The target was a vertebrate alpha/beta-tubulin-N-acetyltransferase 9.

Target sequence: MRLNQNTLLLGKKVVLVPYTSEHVPRYHEWMKSEELQRLTASEPLTLEQEYAMQRSWREDADKCTFIVLDAEKWQAQPGTTEESCMVGDVNLFLTDLEDPTLGEIEVMIAEPSCRGKGLGTEAVLAMLSYGGDPQTDSE

Starting antibody Fv, numbered sequentially along each chain: VH: QVQLVQSGAEVKKPGASVKVSCKASGYDITEGDVNWVRQAPGQGLEWMGDIYHKDGSTQYDKKFQGRVTMTRDTSISTAYMELSRLRSDDTAVYYCARMGYYRFTPTGMDVWGQGTTVTVSS VL: DIQMTQSPSFLSASVGDRVTITCRASQGISSELAWYQQKPEKAPKRLIYAALLLSSGVPSRFSGSGSGTEFTLTISSLQPEDFATYYCQQLYTRATTFGQGTKLEIK

Predicted structure:
Amino acid sequence: MRLNQNTLLLGKKVVLVPYTSEHVPRYHEWMKSEELQRLTASEPLTLEQEYAMQRSWREDADKCTFIVLDAEKWQAQPGTTEESCMVGDVNLFLTDLEDPTLGEIEVMIAEPSCRGKGLGTEAVLAMLSYGGDPQTDSE
Amino acid sequence: QVQLVQSGAEVKKPGASVKVSCKASGYDITEGDVNWVRQAPGQGLEWMGDIYHKDGSTQYDKKFQGRVTMTRDTSISTAYMELSRLRSDDTAVYYCARMGYYRFTPTGMDVWGQGTTVTVSS
Amino acid sequence: DIQMTQSPSFLSASVGDRVTITCRASQGISSELAWYQQKPEKAPKRLIYAALLLSSGVPSRFSGSGSGTEFTLTISSLQPEDFATYYCQQLYTRATTFGQGTKLEIK
Repeated sequence: MRLNQNTLLLGKKVVLVPYTSEHVPRYHEWMKSEELQRLTASEPLTLEQEYAMQRSWREDADKCTFIVLDAEKWQAQPGTTEESCMVGDVNLFLTDLEDPTLGEIEVMIAEPSCRGKGLGTEAVLAMLSYGGDPQTDSE
Repeated sequence: QVQLVQSGAEVKKPGASVKVSCKASGYDITEGDVNWVRQAPGQGLEWMGDIYHKDGSTQYDKKFQGRVTMTRDTSISTAYMELSRLRSDDTAVYYCARMGYYRFTPTGMDVWGQGTTVTVSS
Repeated sequence: DIQMTQSPSFLSASVGDRVTITCRASQGISSELAWYQQKPEKAPKRLIYAALLLSSGVPSRFSGSGSGTEFTLTISSLQPEDFATYYCQQLYTRATTFGQGTKLEIK
């Protein structure tokens, strides 16, 4: 189930928005990093493949992906694009489609300047409130 | 270039053991799961088991549980598969392969060794 | 255990033909499926992952589709180098499983 398409989640330091094709160019720039590829166990994709992967994740019944925005940047200037505020993502992977309380949460804070500031923790907490899932996996 | 290079062909008698090596180059085996897959003559692919890259834990297919041991030596970037109490129907080509991932989602075996032929004959 | 069943097991075709191979899972596996090509005496080569994404260097005449329990590999215009055996693989569980294979031969 792709259940988040009309959902926005608010944390103290972050805003979680549904992962859409508008985010793909910036997401792709993150995933060119060999460091992030290693830390997230990811093979490199082309931009075209990144768009295809985003589409696959959105349509997949067992995945729910939010983009993590910096709340301060998002609210500092009305009309700011989501792409300019992107700092990472958080994923919920369901391990049993017949039991939606079983799942894994993965977070990536891709912007180096944003790491170590509790944004990942805020994103996980917001996702846990959304999913009601008692289990958490980390990257 | 990322590659997996396996040890050479082996001829064994029933009841013996065989240990096949798989040396990785171009990447660190602690950063990718090593899988073992075999193929009997004229048959399909059969997954045997894997070693999880983070903690070195293993999982084996039930068919091989109790006869197979998968290990690695991270200092020389080499994985091993040992199959004991060999039978004639263990005659096969044995492959090692790296499991590919994207954002922790498996994408299939993106790098394969050349294969090691193991012949078990009386 | 998730069982993967391919059809057909055997396929005879000519250069230029459109070829379709189907893979069925015994339970839902989302889109967690890969396709492989294997030529005689060679290791398998991954063609498709996530049911629909081409691996690097794979020609665009190859395509994958499906989700859940039914999956399809299509070759839009068969080339001489495409005569091989093809396998699907489910990746939904750590104990992954392969289909039995489809041998594609020259007519």

All structures and binding effects described here were predicted by a model, and none was measured experimentally.

## Mutant 1: heavy Y102M

Heavy Y102M, in CDR-H3, was predicted to weaken binding greatly relative to the starting design, the first template. The tyrosine had nestled among target M31, S42, L45, E50, M53 and W57, hydrogen-bonding to E50. The methionine mutant could not be placed reliably, so its contacts were unknown, but a flexible thioether probably could not replace a broad ring and its hydroxyl. The tyrosine stayed.

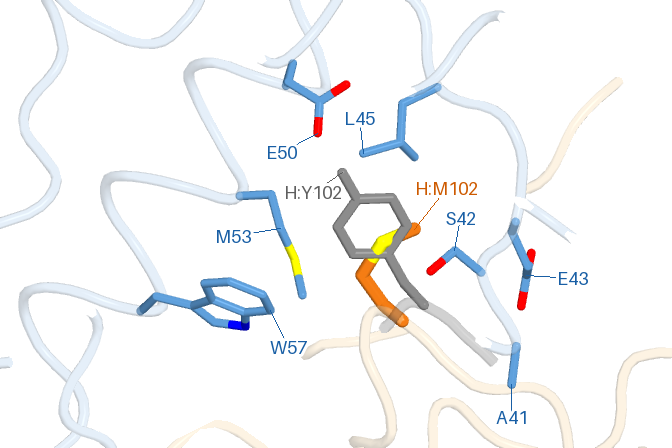
Heavy Y102M is shown with the old side chain in gray, the new one in orange and target residues, including L45, E50, M53 and W57, in blue. Dashes in these pictures mark polar contacts in a single prediction; only those that persist from model to model count as bonds in the text.

## Mutant 2: light S30N

With light S30N in CDR-L1, predicted binding was essentially unchanged. Serine had only grazed target loop residue D60, whereas asparagine packed against it and formed a hydrogen bond. Such a bond may merely replace one with water. The mutation was not kept.

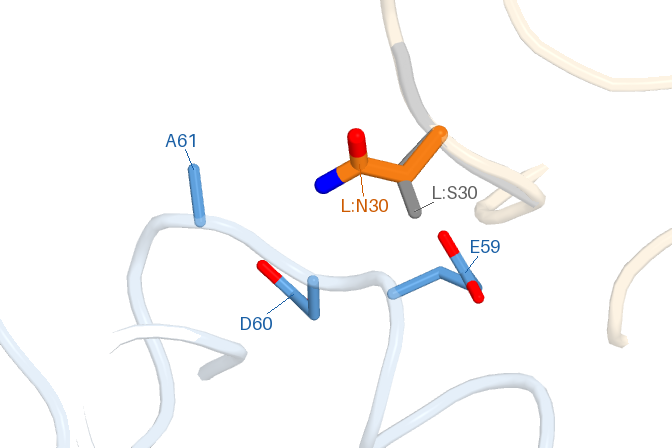
Light S30N appears near target E59, D60 and A61, with the old binder overlaid on the new pose.

## Mutant 3: light L53F

The modelled interface improved with light L53F in CDR-L2. Leucine had scarcely reached target helix residues Q49, A52 and M53, while phenylalanine lay against these and target L45. The larger, flat ring apparently covered this mostly nonpolar patch better. Heavy F104 also gained contacts with target W57 and K63. This mutant became the template.

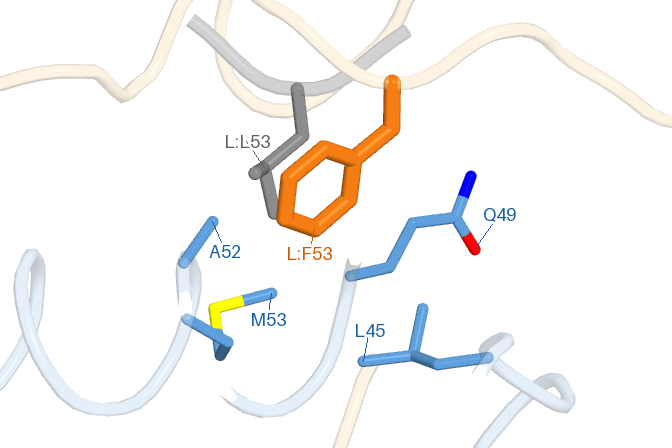
Light L53F is drawn with target L45, Q49, A52 and M53.

## Mutant 4: light S30N

Light S30N, tried on the new template, left predicted binding about the same. Serine had brushed target S56 and D60, and asparagine came no more firmly against target E59 and D60. Elsewhere, heavy R103 gained a salt bridge to target E106 but lost contact with target M31. The template stood.

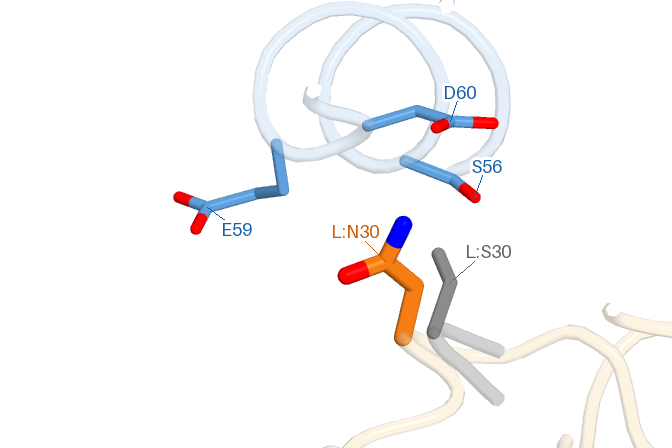
Light S30N is shown beside target S56, E59 and D60.

## Mutant 5: heavy Y101V

Heavy Y101V, in CDR-H3, was computed to be unfavorable. Valine preserved the backbone hydrogen bond to target E43 and added packing against target A41, so local contacts did not explain the result. Heavy F104, however, lost its contacts with target W57 and K63, suggesting that the beta-branched valine disturbed the antibody loop. The mutation was dropped.

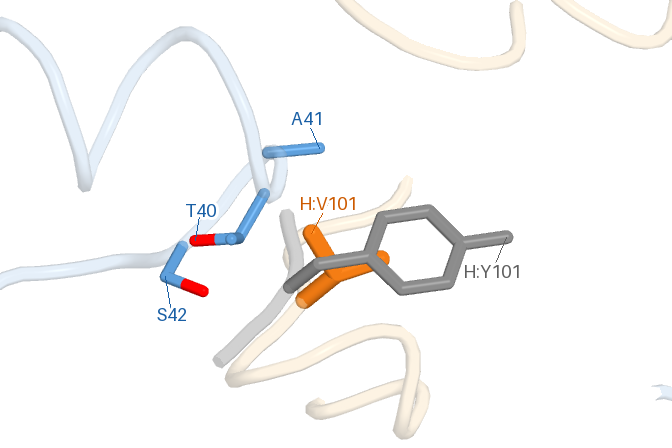
Heavy Y101V appears with target T40, A41 and S42.

## Mutant 6: light Y92M

Light Y92M, in CDR-L3, was predicted to diminish binding. Both side chains rested against target L97, but heavy Y102 lost packing with target E50, and heavy F104 exchanged target W57 and K63 for T40. The aromatic ring may have helped to seat CDR-H3 indirectly. The template kept its tyrosine.

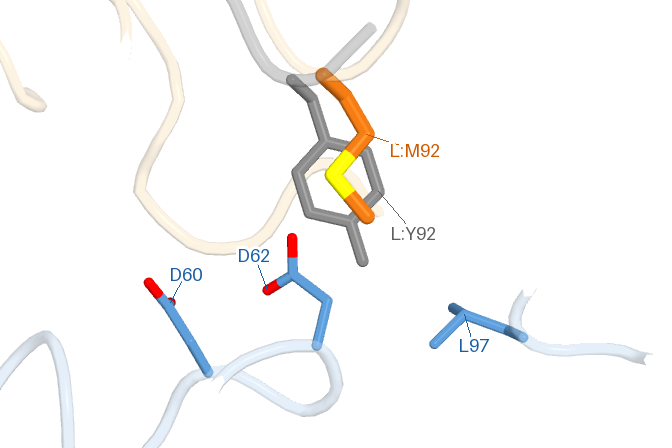
Light Y92M is drawn near target D60, D62 and L97.

## Mutant 7: heavy Y52V

Predicted binding hardly changed with heavy Y52V in CDR-H2. Tyrosine had only skimmed target E104, and valine had no lasting target contact. Heavy K54 lost its salt bridge to target E106, which evidently mattered little. The mutation was not adopted.

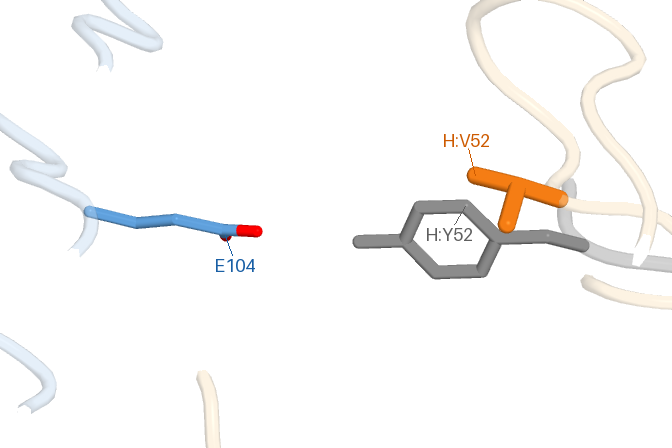
Heavy Y52V is shown with target E104.

## Mutant 8: heavy D110N

Heavy D110N, in CDR-H3, was predicted to strengthen binding. Aspartate had placed a negative charge close to E43 in a target loop. Asparagine, similar in size but neutral, hydrogen-bonded to that glutamate instead, so relief of repulsion was the likely benefit. Heavy Y101 also gained a backbone hydrogen bond to target A41, although heavy R103 lost contact with target T40. The mutation joined light L53F in the template.

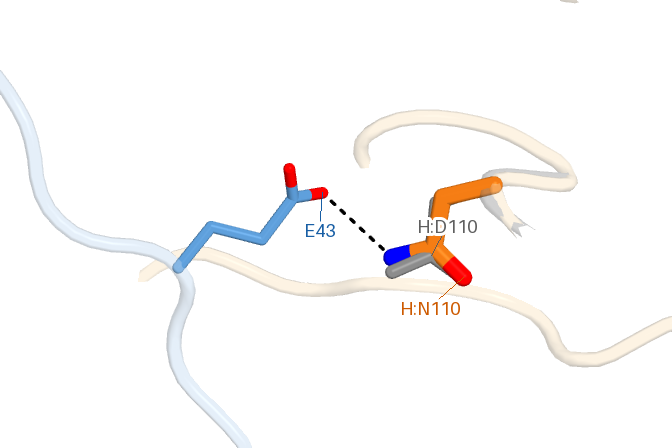
Heavy D110N appears beside target E43.

## Mutant 9: light S30N

On this template, light S30N was computed to be neutral. Asparagine turned serine's glancing contact with target D60 into packing, while heavy R103 lost its hydrogen bond to target Y27. Having shown no advantage in three backgrounds, asparagine was again left out.

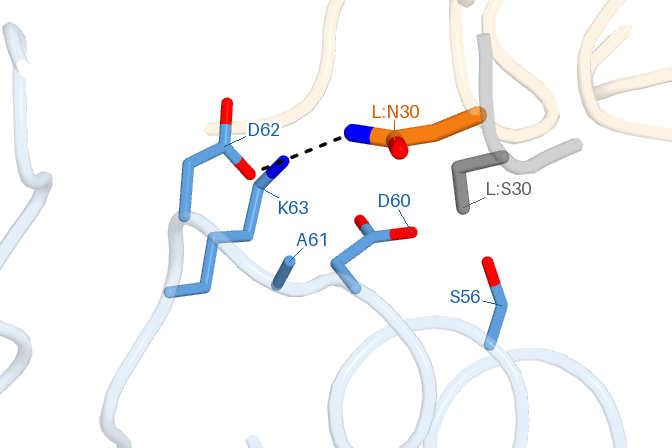
Light S30N is drawn with target S56, D60, A61, D62 and K63.

## Mutant 10: light S31Y

The modelled interface was no better or worse with light S31Y in CDR-L1. Serine had lightly touched target S56, whereas tyrosine packed against target S56 and E59 and hydrogen-bonded to the latter. The cost of stripping water from these polar groups may have cancelled the gain. Serine remained.

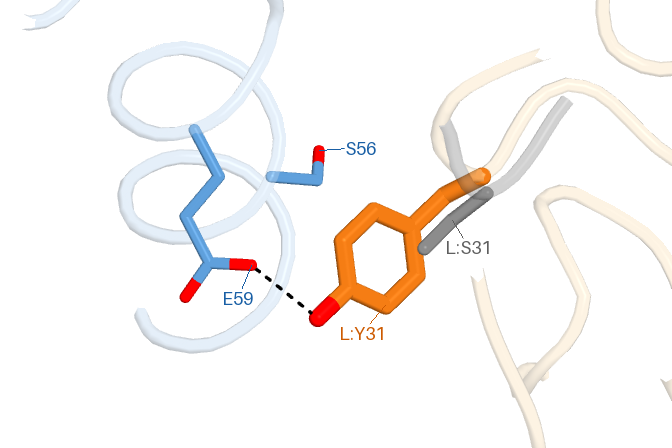
Light S31Y is shown near target S56 and E59.

## Mutant 11: light S31H

Light S31H left predicted binding about level. Histidine replaced serine's faint contact with packing and a hydrogen bond to target S56. As with tyrosine, extra contact on this polar patch seemed to be worth little, and the template did not change.

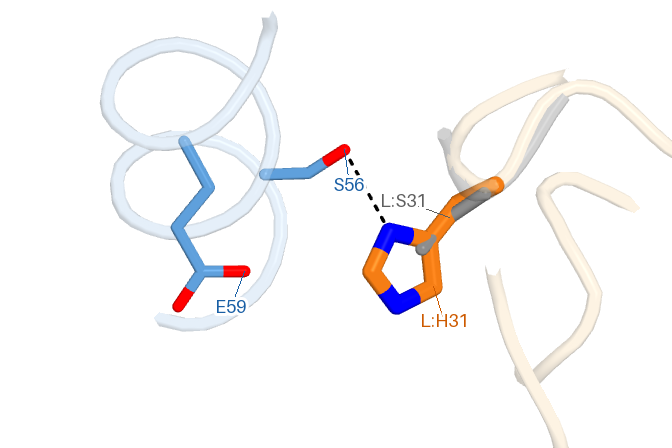
Light S31H appears with target S56 and E59.

## Mutant 12: heavy R103N

With heavy R103N in CDR-H3, the modelled interface deteriorated sharply. Arginine had reached the target's strands, forming a salt bridge with D89 and lying against M108. Asparagine retained contacts with target Y27, S42 and W57 and even hydrogen-bonded to D89, but lost the charge pairing and the M108 contact. Heavy F104 also came away from target W57, K63 and N91. Arginine's length and charge probably both mattered, and it was retained.

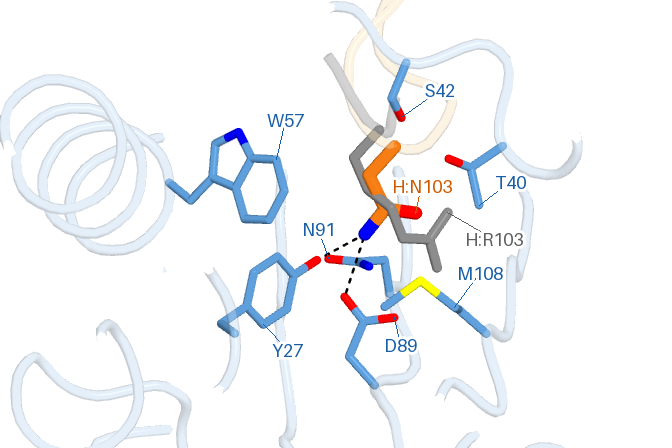
Heavy R103N is drawn among target Y27, S42, W57, D89, N91 and M108.

## Mutant 13: heavy T107N

Heavy T107N, in CDR-H3, had no clear effect on predicted binding. Both small polar residues hydrogen-bonded to target E43, suggesting that either could serve. Heavy R103 lost its bond to target Y27 without apparent cost. Threonine stayed.

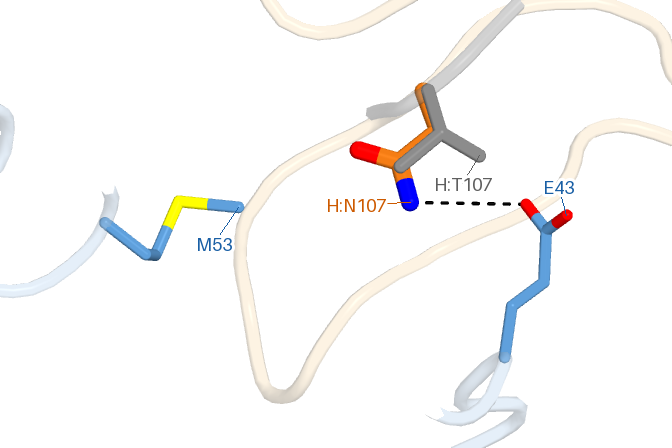
Heavy T107N is shown with target E43 and M53.

## Mutant 14: heavy Y102V

Heavy Y102V greatly reduced predicted binding. Valine still touched target L45 and M53 but lost tyrosine's contacts with target Y27, M31, E50 and W57, including the E50 hydrogen bond. Heavy N110 also lost its bond to target E43. Together with the methionine result, this pointed to a pocket suited to tyrosine, although neither mutant separated the roles of ring and hydroxyl. The mutation was discarded.

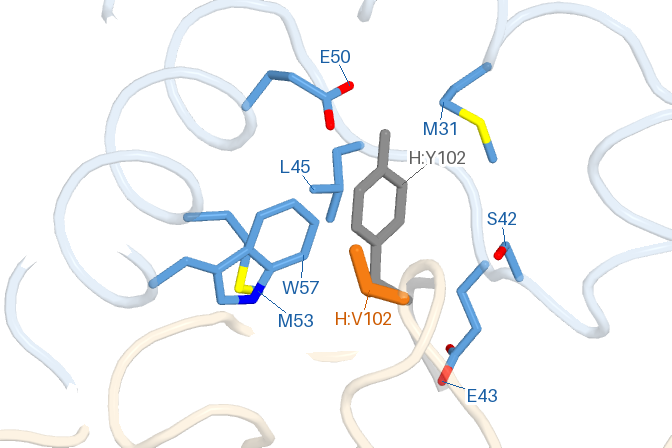
Heavy Y102V appears among target M31, L45, E50, M53 and W57.

## Mutant 15: heavy E31Q

After heavy E31Q in CDR-H1, predicted binding was roughly unchanged. Both residues made only marginal contact with target R38 and A41, so the charge probably contributed little in this template. Heavy Y101 lost its hold on target A41, while heavy R103 regained target T40. Glutamate was kept.

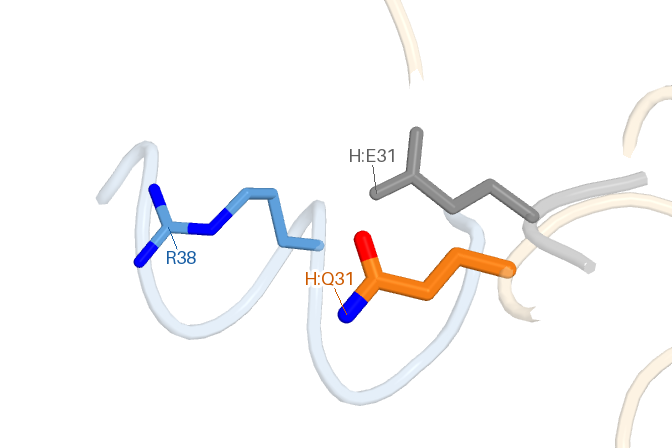
Heavy E31Q is drawn beside target R38.

## Mutant 16: heavy G100L

Heavy G100L, in CDR-H3, was predicted to boost binding. Glycine had hardly touched target E43, whereas leucine packed against target A41 and E43, plausibly filling empty space along that loop. Heavy E31 gained a salt bridge to target R38, and heavy R103 gained packing with target E106. Hydrogen bonds from heavy R103 to target Y27 and heavy N110 to target E43 disappeared, suggesting that neither was essential. This mutant became the template.

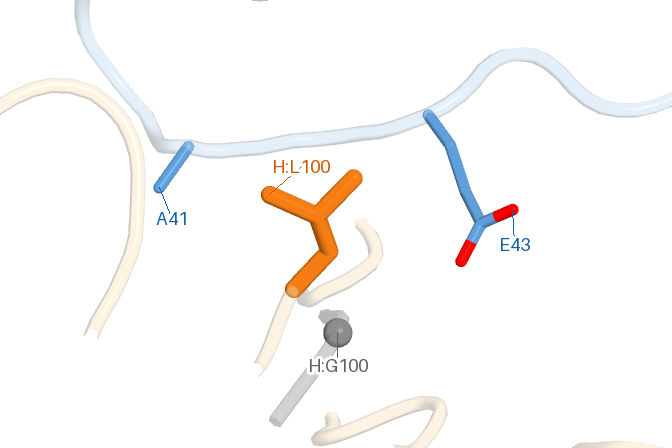
Heavy G100L is shown with target A41 and E43.

## Mutant 17: light Y92F

Light Y92F was computed to be neither favorable nor unfavorable. Phenylalanine lost the hydrogen bond to target D62 but still lay against it and also reached target L97. Given the predicted penalty for methionine on an earlier template, the ring seemed more important than the hydroxyl. The mutation was not carried forward.

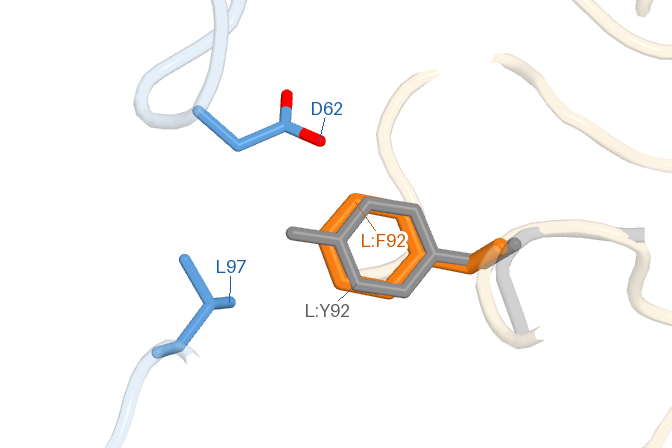
Light Y92F appears near target D62 and L97.

## What the predictions favored

The best design combined light L53F, heavy D110N and heavy G100L, and its predicted binding was greatly improved over the start, with a confidently modelled interface.

Final sequence: VH: QVQLVQSGAEVKKPGASVKVSCKASGYDITEGDVNWVRQAPGQGLEWMGDIYHKDGSTQYDKKFQGRVTMTRDTSISTAYMELSRLRSDDTAVYYCARMLYYRFTPTGMNVWGQGTTVTVSS VL: DIQMTQSPSFLSASVGDRVTITCRASQGISSELAWYQQKPEKAPKRLIYAALFLSSGVPSRFSGSGSGTEFTLTISSLQPEDFATYYCQQLYTRATTFGQGTKLEIK

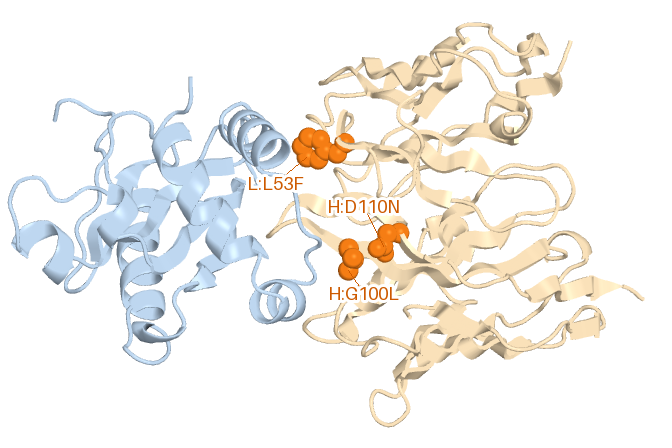
The final complex shows the target in pale blue and the binder in pale orange, with side chains that differ from the start as orange spheres.

The predictions favored an interface centered on CDR-H3, with tyrosine at heavy 102 among target M31, L45, E50, M53 and W57, and a long, positive arginine at heavy 103 reaching target D89. Heavy F104 was never mutated, but its packing against target W57 and K63 was repeatedly lost when predicted binding fell.

Around this core, the model preferred an aromatic ring at light 53 against the target helix, leucine's nonpolar bulk at heavy 100 beside target A41, and a neutral amide at heavy 110 near target E43. It disfavored negative charge at heavy 110, nonaromatic replacements at heavy 101, heavy 102 and light 92, and a short, neutral residue at heavy 103. Extra polar contacts from light 30 and 31 brought no predicted gain.